# Changing a minibinder against a dirigent protein

A tryptophan lies midway along the strand that this minibinder pairs with on its target, a dirigent protein from Pentapetalae. The binder approaches the site with two strands and a helix. All structures and binding verdicts here are computed, and none has been tested by experiment.

Target sequence: MHDWETGANVTAIPIAGLPKKPWAVGRFATIIDIDDALPETIVRNSAQIGRAQGIYVNSALDGSDLHFLMSVVFTNKQYNGSSLEIQGADRVFNKYREVSVVSGTGMFRPVSPGYAILEPVYLDLPVSNAIIRWNVTVLHY

Starting binder: SEPFMRTRVYLSRAREGRDPQGRPVLTLRLYMLLFLVTDDEEPEVEDRMHAILERIVAADEAAE

Each mutant is compared with the parent, the best design up to that point. Changes are always in the binder.

## 1. F35K + E54R

Predicted binding is unchanged. On the binder's second strand, Lys35 only grazes target Asn129, where the phenylalanine packed. On the helix, Arg54 settles against target Ile42, so loss and gain may cancel.

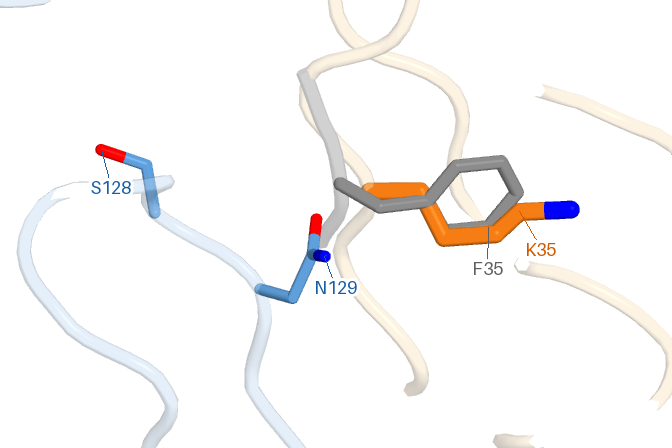
F35K near target Ser128 and Asn129, with the old side chain gray, the new one orange and target residues blue. In every panel, a dashed line is a polar contact in that particular model; the discussion ignores those that don't recur across predictions.

## 2. L28K + E54D

This mutant is predicted to bind more weakly. Lys28 keeps the backbone hydrogen bond to target Val136, while the shorter Asp54 loses a faint contact with target Ile42. A charge at 28 may suit its hydrophobic surroundings poorly, though neither change is tested alone.

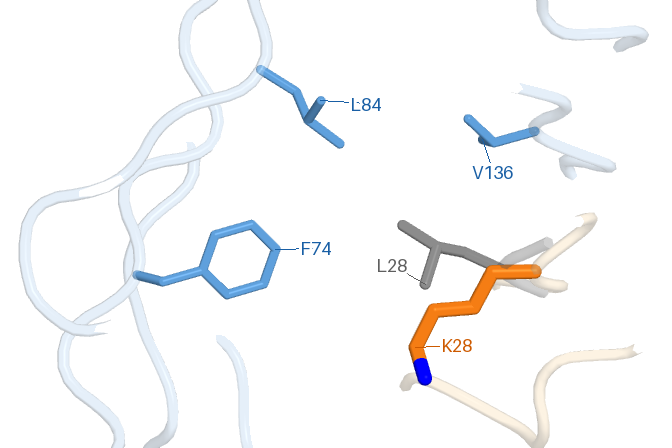
L28K beside target Phe74, Leu84 and Val136.

## 3. L30M + L34H

The mutant scores level with the parent. Met30 packs on target Trp134 and His34 on target Tyr56, as the leucines did. Both keep their backbone bonds, which do not require a particular side chain.

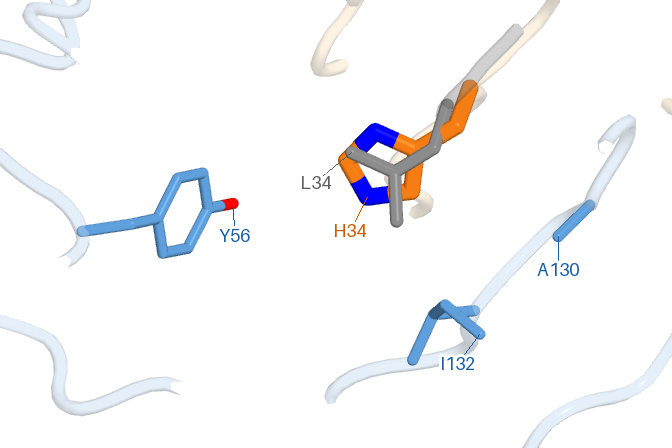
L34H with target Tyr56, Ala130 and Ile132.

## 4. L26I + L36T

Predicted binding holds steady. Ile26 retains target Phe108 and His140 but no longer packs on Tyr79 or Val138, and Thr36 gives up target Ser128. The backbone bonds survive, perhaps explaining the tolerance.

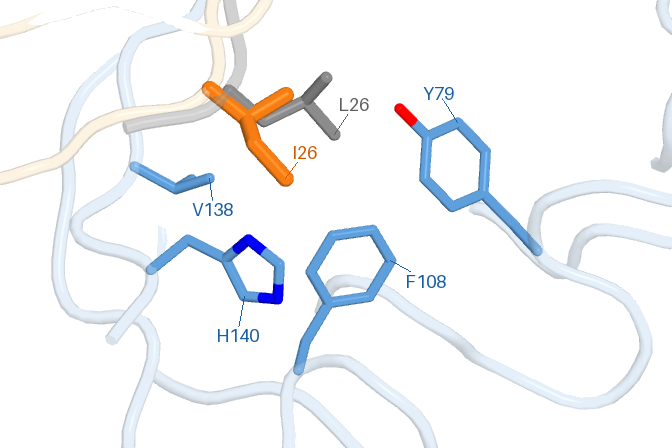
L26I among target Tyr79, Phe108, Val138 and His140.

## 5. E42I + I56M + V57T

These helix changes leave the prediction much the same. Met56 and Thr57 take over the packing on target Val121 and Ile42, respectively. Binder position 42 has no lasting contact before or after.

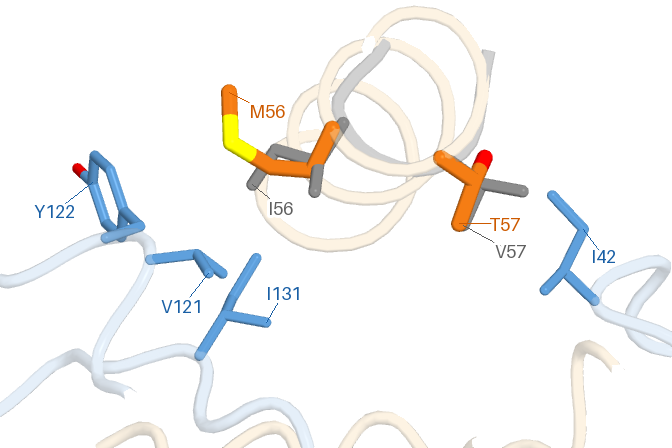
I56M + V57T facing target Ile42, Val121, Tyr122 and Ile131.

## 6. L34V + D47Q

The mutant scores about the same as the parent. The shorter Val34 stops packing on target Tyr56, and neutral Gln47 loses the salt bridge to target Arg44. Neither contact seems essential in this parent.

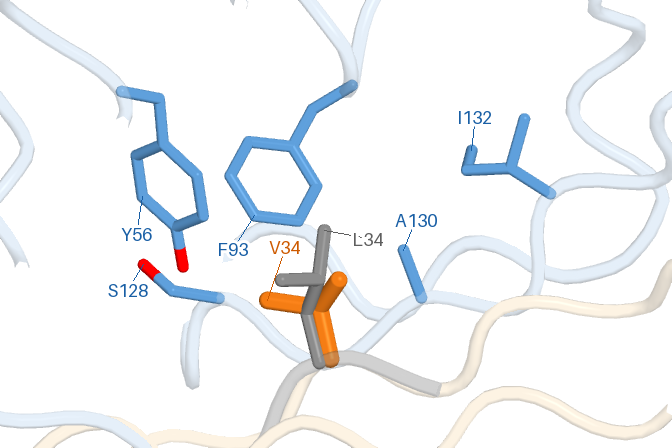
L34V near target Tyr56, Ala130 and Ile132.

## 7. Y10I + L33V

Predicted binding is unchanged. On the first strand, Ile10 loses target Arg44 but still covers Pro39 and Ile42. Val33 stays on target Ile131, so smaller hydrophobic side chains appear adequate at both positions.

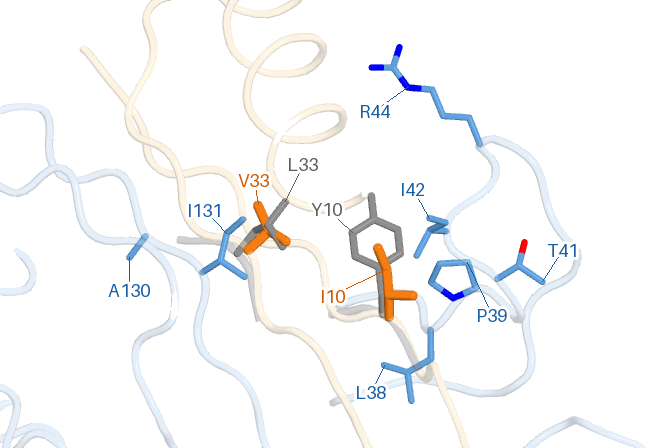
Y10I + L33V with target Pro39, Ile42, Arg44 and Ile131.

## 8. M5L + L34Y

This mutant is predicted to bind more tightly and becomes the parent. Leu5 packs on target Val25 as the methionine did. Tyr34 keeps the packing on target Tyr56, adds a hydrogen bond to it and reaches Ile132. A large ring with a polar tip plausibly suits this partly aromatic patch, although the two changes are not separated.

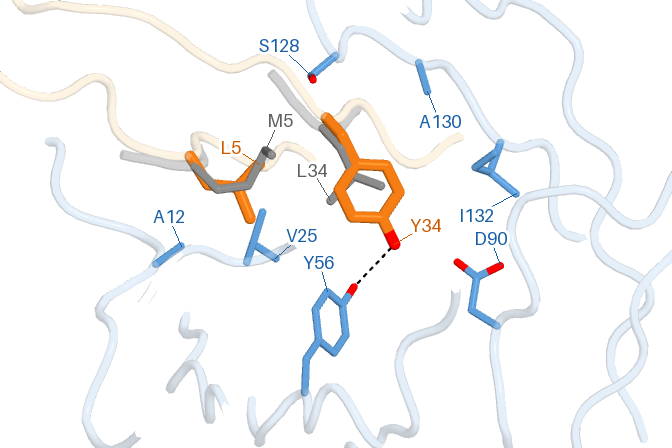
L34Y + M5L with target Val25, Tyr56 and Ile132.

## 9. M32F + L36Y

Predicted binding improves, and both changes are carried forward. Phe32 keeps target Trp134 and adds Met70, while Tyr36 keeps target Ser128 and adds Val25. The rings probably cover more hydrophobic surface without disturbing the strand pairing.

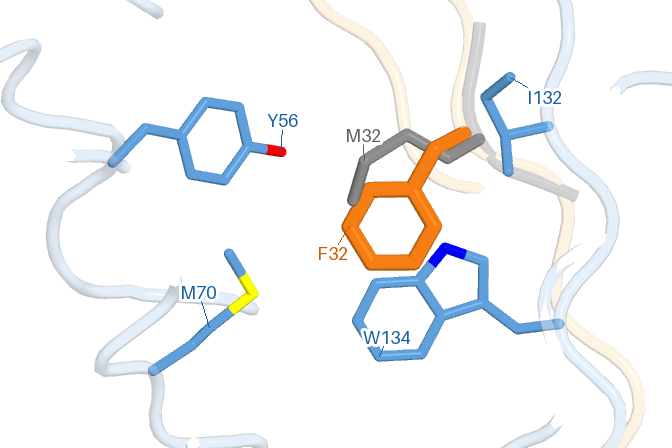
M32F beside target Met70, Ile132 and Trp134.

## 10. T7H + P24H

The mutant scores level with the parent. His7 keeps the threonine's hydrogen bond to target Asp36 and now packs on Ala12, Ile34, Asp36 and Tyr56. His24 trades target Tyr141 for His140. Binder Val25 loses packing on target Val138 and Leu139, which may offset the gains.

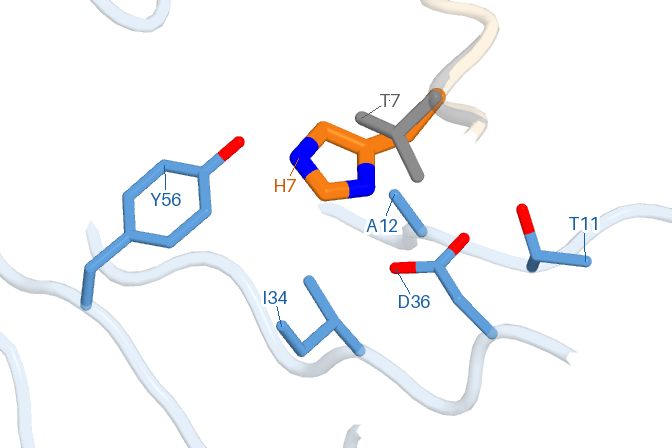
T7H among target Ala12, Ile34, Asp36 and Tyr56.

## 11. R23H + P24S + R29E

Predicted binding stays where it was. His23 largely leaves target Leu139, and Ser24 keeps the backbone bond to target His140. Glu29 removes a like-charge pairing with target Arg133 but loses the hydrogen bond to Asn135, possibly an even trade.

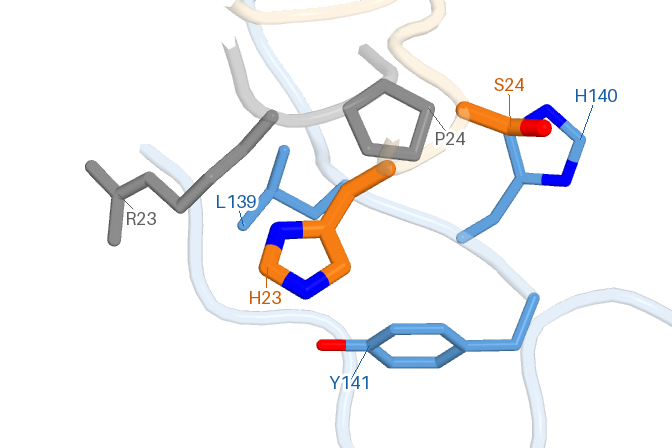
P24S + R23H along target Leu139, His140 and Tyr141.

## 12. T7V + R29Y

Predicted binding is reduced. Valine resembles threonine in shape but lacks its hydroxyl, so position 7 loses its side-chain bonds to target Thr11 and Asp36. Tyr29 leaves target Arg133 and packs on Asn135 without bonding to it. The missing polar contacts are a likely cause.

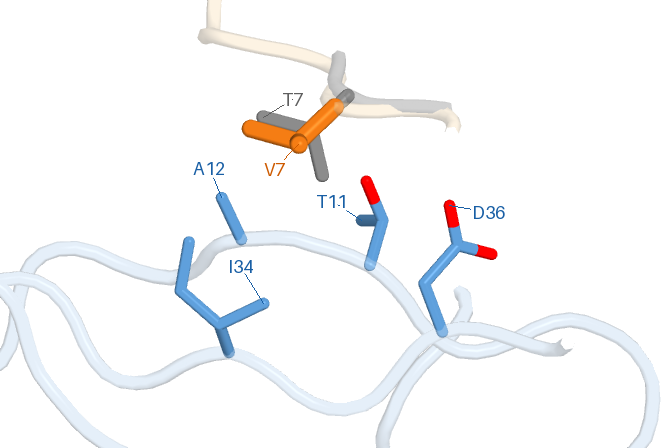
T7V near target Thr11 and Asp36.

## 13. L11F + F32M + D39E

The mutant scores below the parent. Phe11 gains packing on target Glu40 and Ile49 and a backbone bond to Pro39, while Glu39 in the helix makes no lasting contact. Returning to Met32 gives up target Met70, a possible source of the drop.

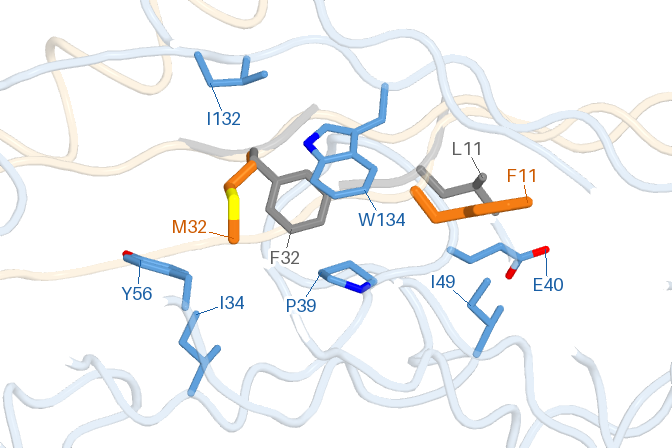
F32M + L11F with target Glu40, Ile49 and Trp134.

## 14. P3R + E46L

This mutant is predicted to bind more weakly. Loop position 3 stays clear of the target, and helix position 46 only brushes target Arg44 either way. Elsewhere, binder Tyr10 loses target Arg44 and binder Glu16 loses target Tyr79, but the changed residues' own contacts do not explain the result.

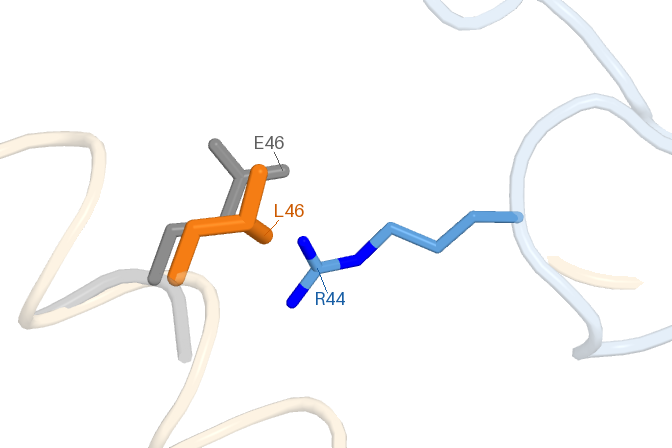
E46L next to target Arg44.

## 15. T7H + V25R + R29Q

The mutant scores above the parent and replaces it. His7 again packs on target Ala12, Ile34 and Tyr56 while bonding to Asp36. Arg25 keeps target Thr137 and Leu139 but loses Val138. Gln29 retains the packing on target Arg133 and the bond to Asn135, without arginine's repelling charge.

T7H gave no net gain in mutant 10, so its partners seem to matter. Binder Tyr34 also loses its hydrogen bond to target Tyr56, which suggests that bond is dispensable.

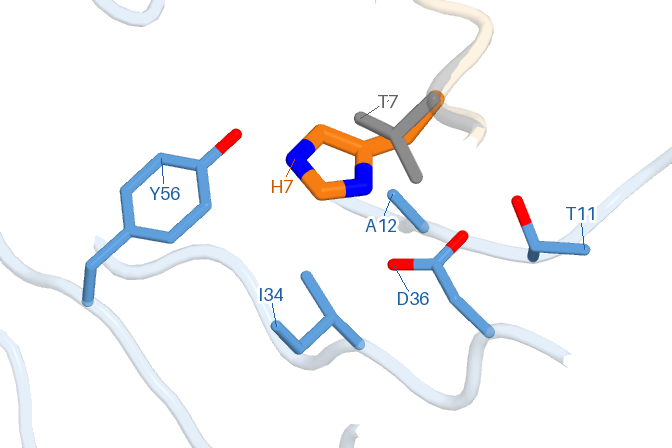
T7H with target Thr11, Ala12, Ile34, Asp36 and Tyr56.

## 16. R6A + L28F + Y36F

Predicted binding is reduced. Phe28 gains packing on target Leu84 and Val136, but Ala6 drops the arginine's contacts with target Asn9 and Val10. Phe36 loses target Ser128 and, lacking a hydroxyl, the bond to the backbone of target Val25. These losses may outweigh the gain.

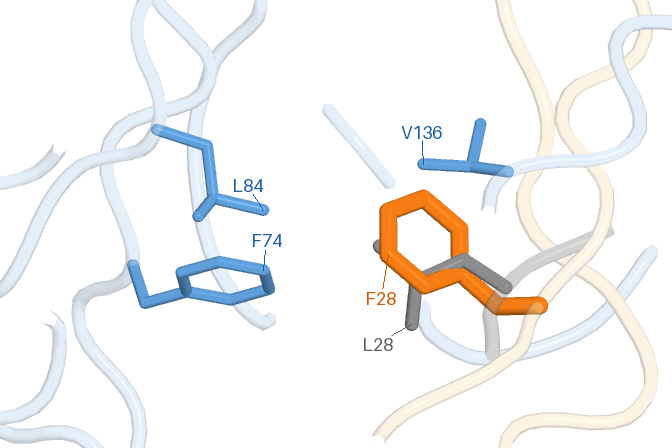
L28F beside target Phe74, Leu84 and Val136.

## 17. D19E + L53I

The mutant scores below the parent. Glu19 rests on target Leu139 as the aspartate did. In the helix, Leu53 spanned target Ile42 and Ile131, whereas Ile53 reaches only Ile42. Branching closer to the backbone may fit this gap less well.

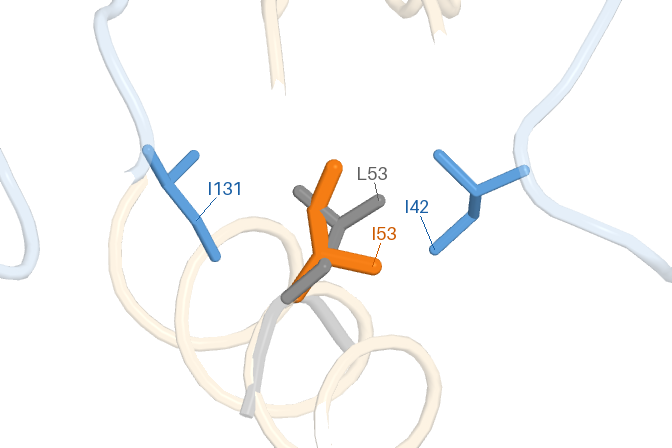
L53I with target Ile42 and Ile131.

## 18. Y34F + H50L

This mutant is predicted to bind more weakly. Phe34 keeps the tyrosine's contacts with target Tyr56, Ala130 and Ile132. Leu50 cannot make the histidine's hydrogen bond to the backbone of target Ile42, and it leaves Arg44 too. That makes the helix change the likelier cause.

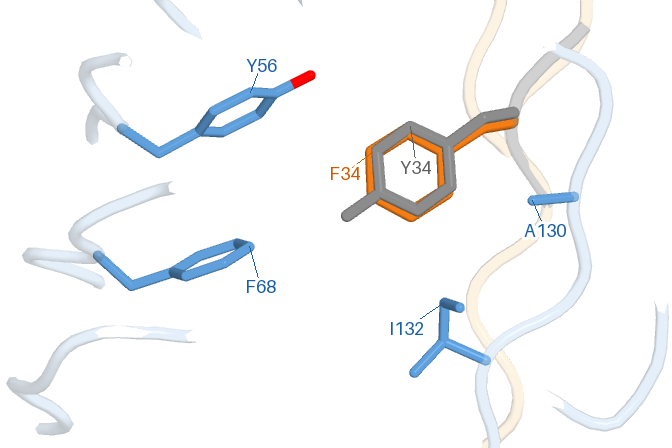
Y34F among target Tyr56, Phe68, Ala130 and Ile132.

## 19. F32H + Y34N + Y36I

Predicted binding falls. All three positions keep their backbone bonds to the target's strand. However, His32 loses target Met70 and Trp134, Asn34 loses target Tyr56 and Ile132, and Ile36 loses target Val25 and Ser128. Strand pairing apparently cannot make up for the lost side-chain contacts.

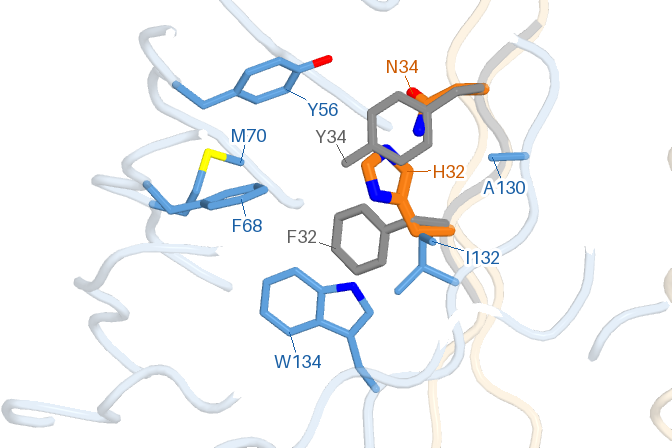
Y34N + F32H with target Tyr56, Met70, Ile132 and Trp134.

## The best design

Mutant 15 is the best overall, carrying M5L + T7H + V25R + R29Q + M32F + L34Y + Y36 in place of the starting Leu36. It scores far above the starting binder, and its interface is predicted with confidence.

Final binder: SEPFLRHRVYLSRAREGRDPQGRPRLTLQLYFLYFYVTDDEEPEVEDRMHAILERIVAADEAAE

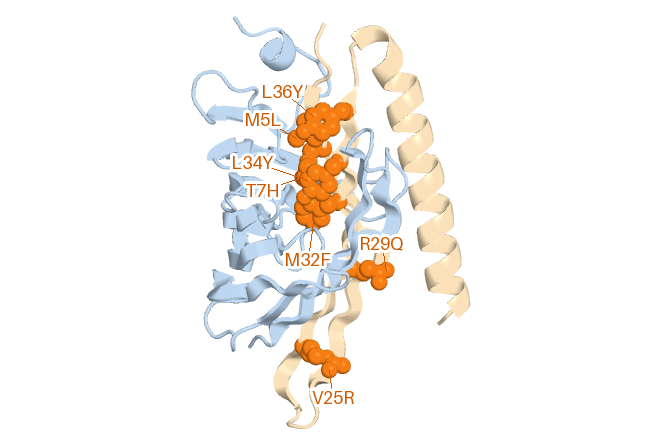
The final complex, with the target pale blue, the binder pale orange and side chains that differ from the start as orange spheres.

## What this target wants

The predictions favor a binder strand, positions 24 to 36, paired backbone to backbone with the target from His140 to Asn129. They favor large aromatic side chains along one face: Phe32 on target Met70 and Trp134, Tyr34 on target Tyr56 and Ile132, and Tyr36 by target Val25 and Ser128.

Polar side chains are favored at binder position 7, to bond with target Asp36, and at 29, where neutral glutamine meets target Arg133 and Asn135. On the helix, the predictions favor keeping His50 against the backbone of target Ile42, and Leu53 between target Ile42 and Ile131. Binder positions 10, 26, 30, 33 and 56 tolerate other hydrophobic residues.

They argue against lysine at 28, valine at 7, leucine at 50, isoleucine at 53, and removing the aromatic row. Every mutant combines changes, so these preferences for single positions remain inferences.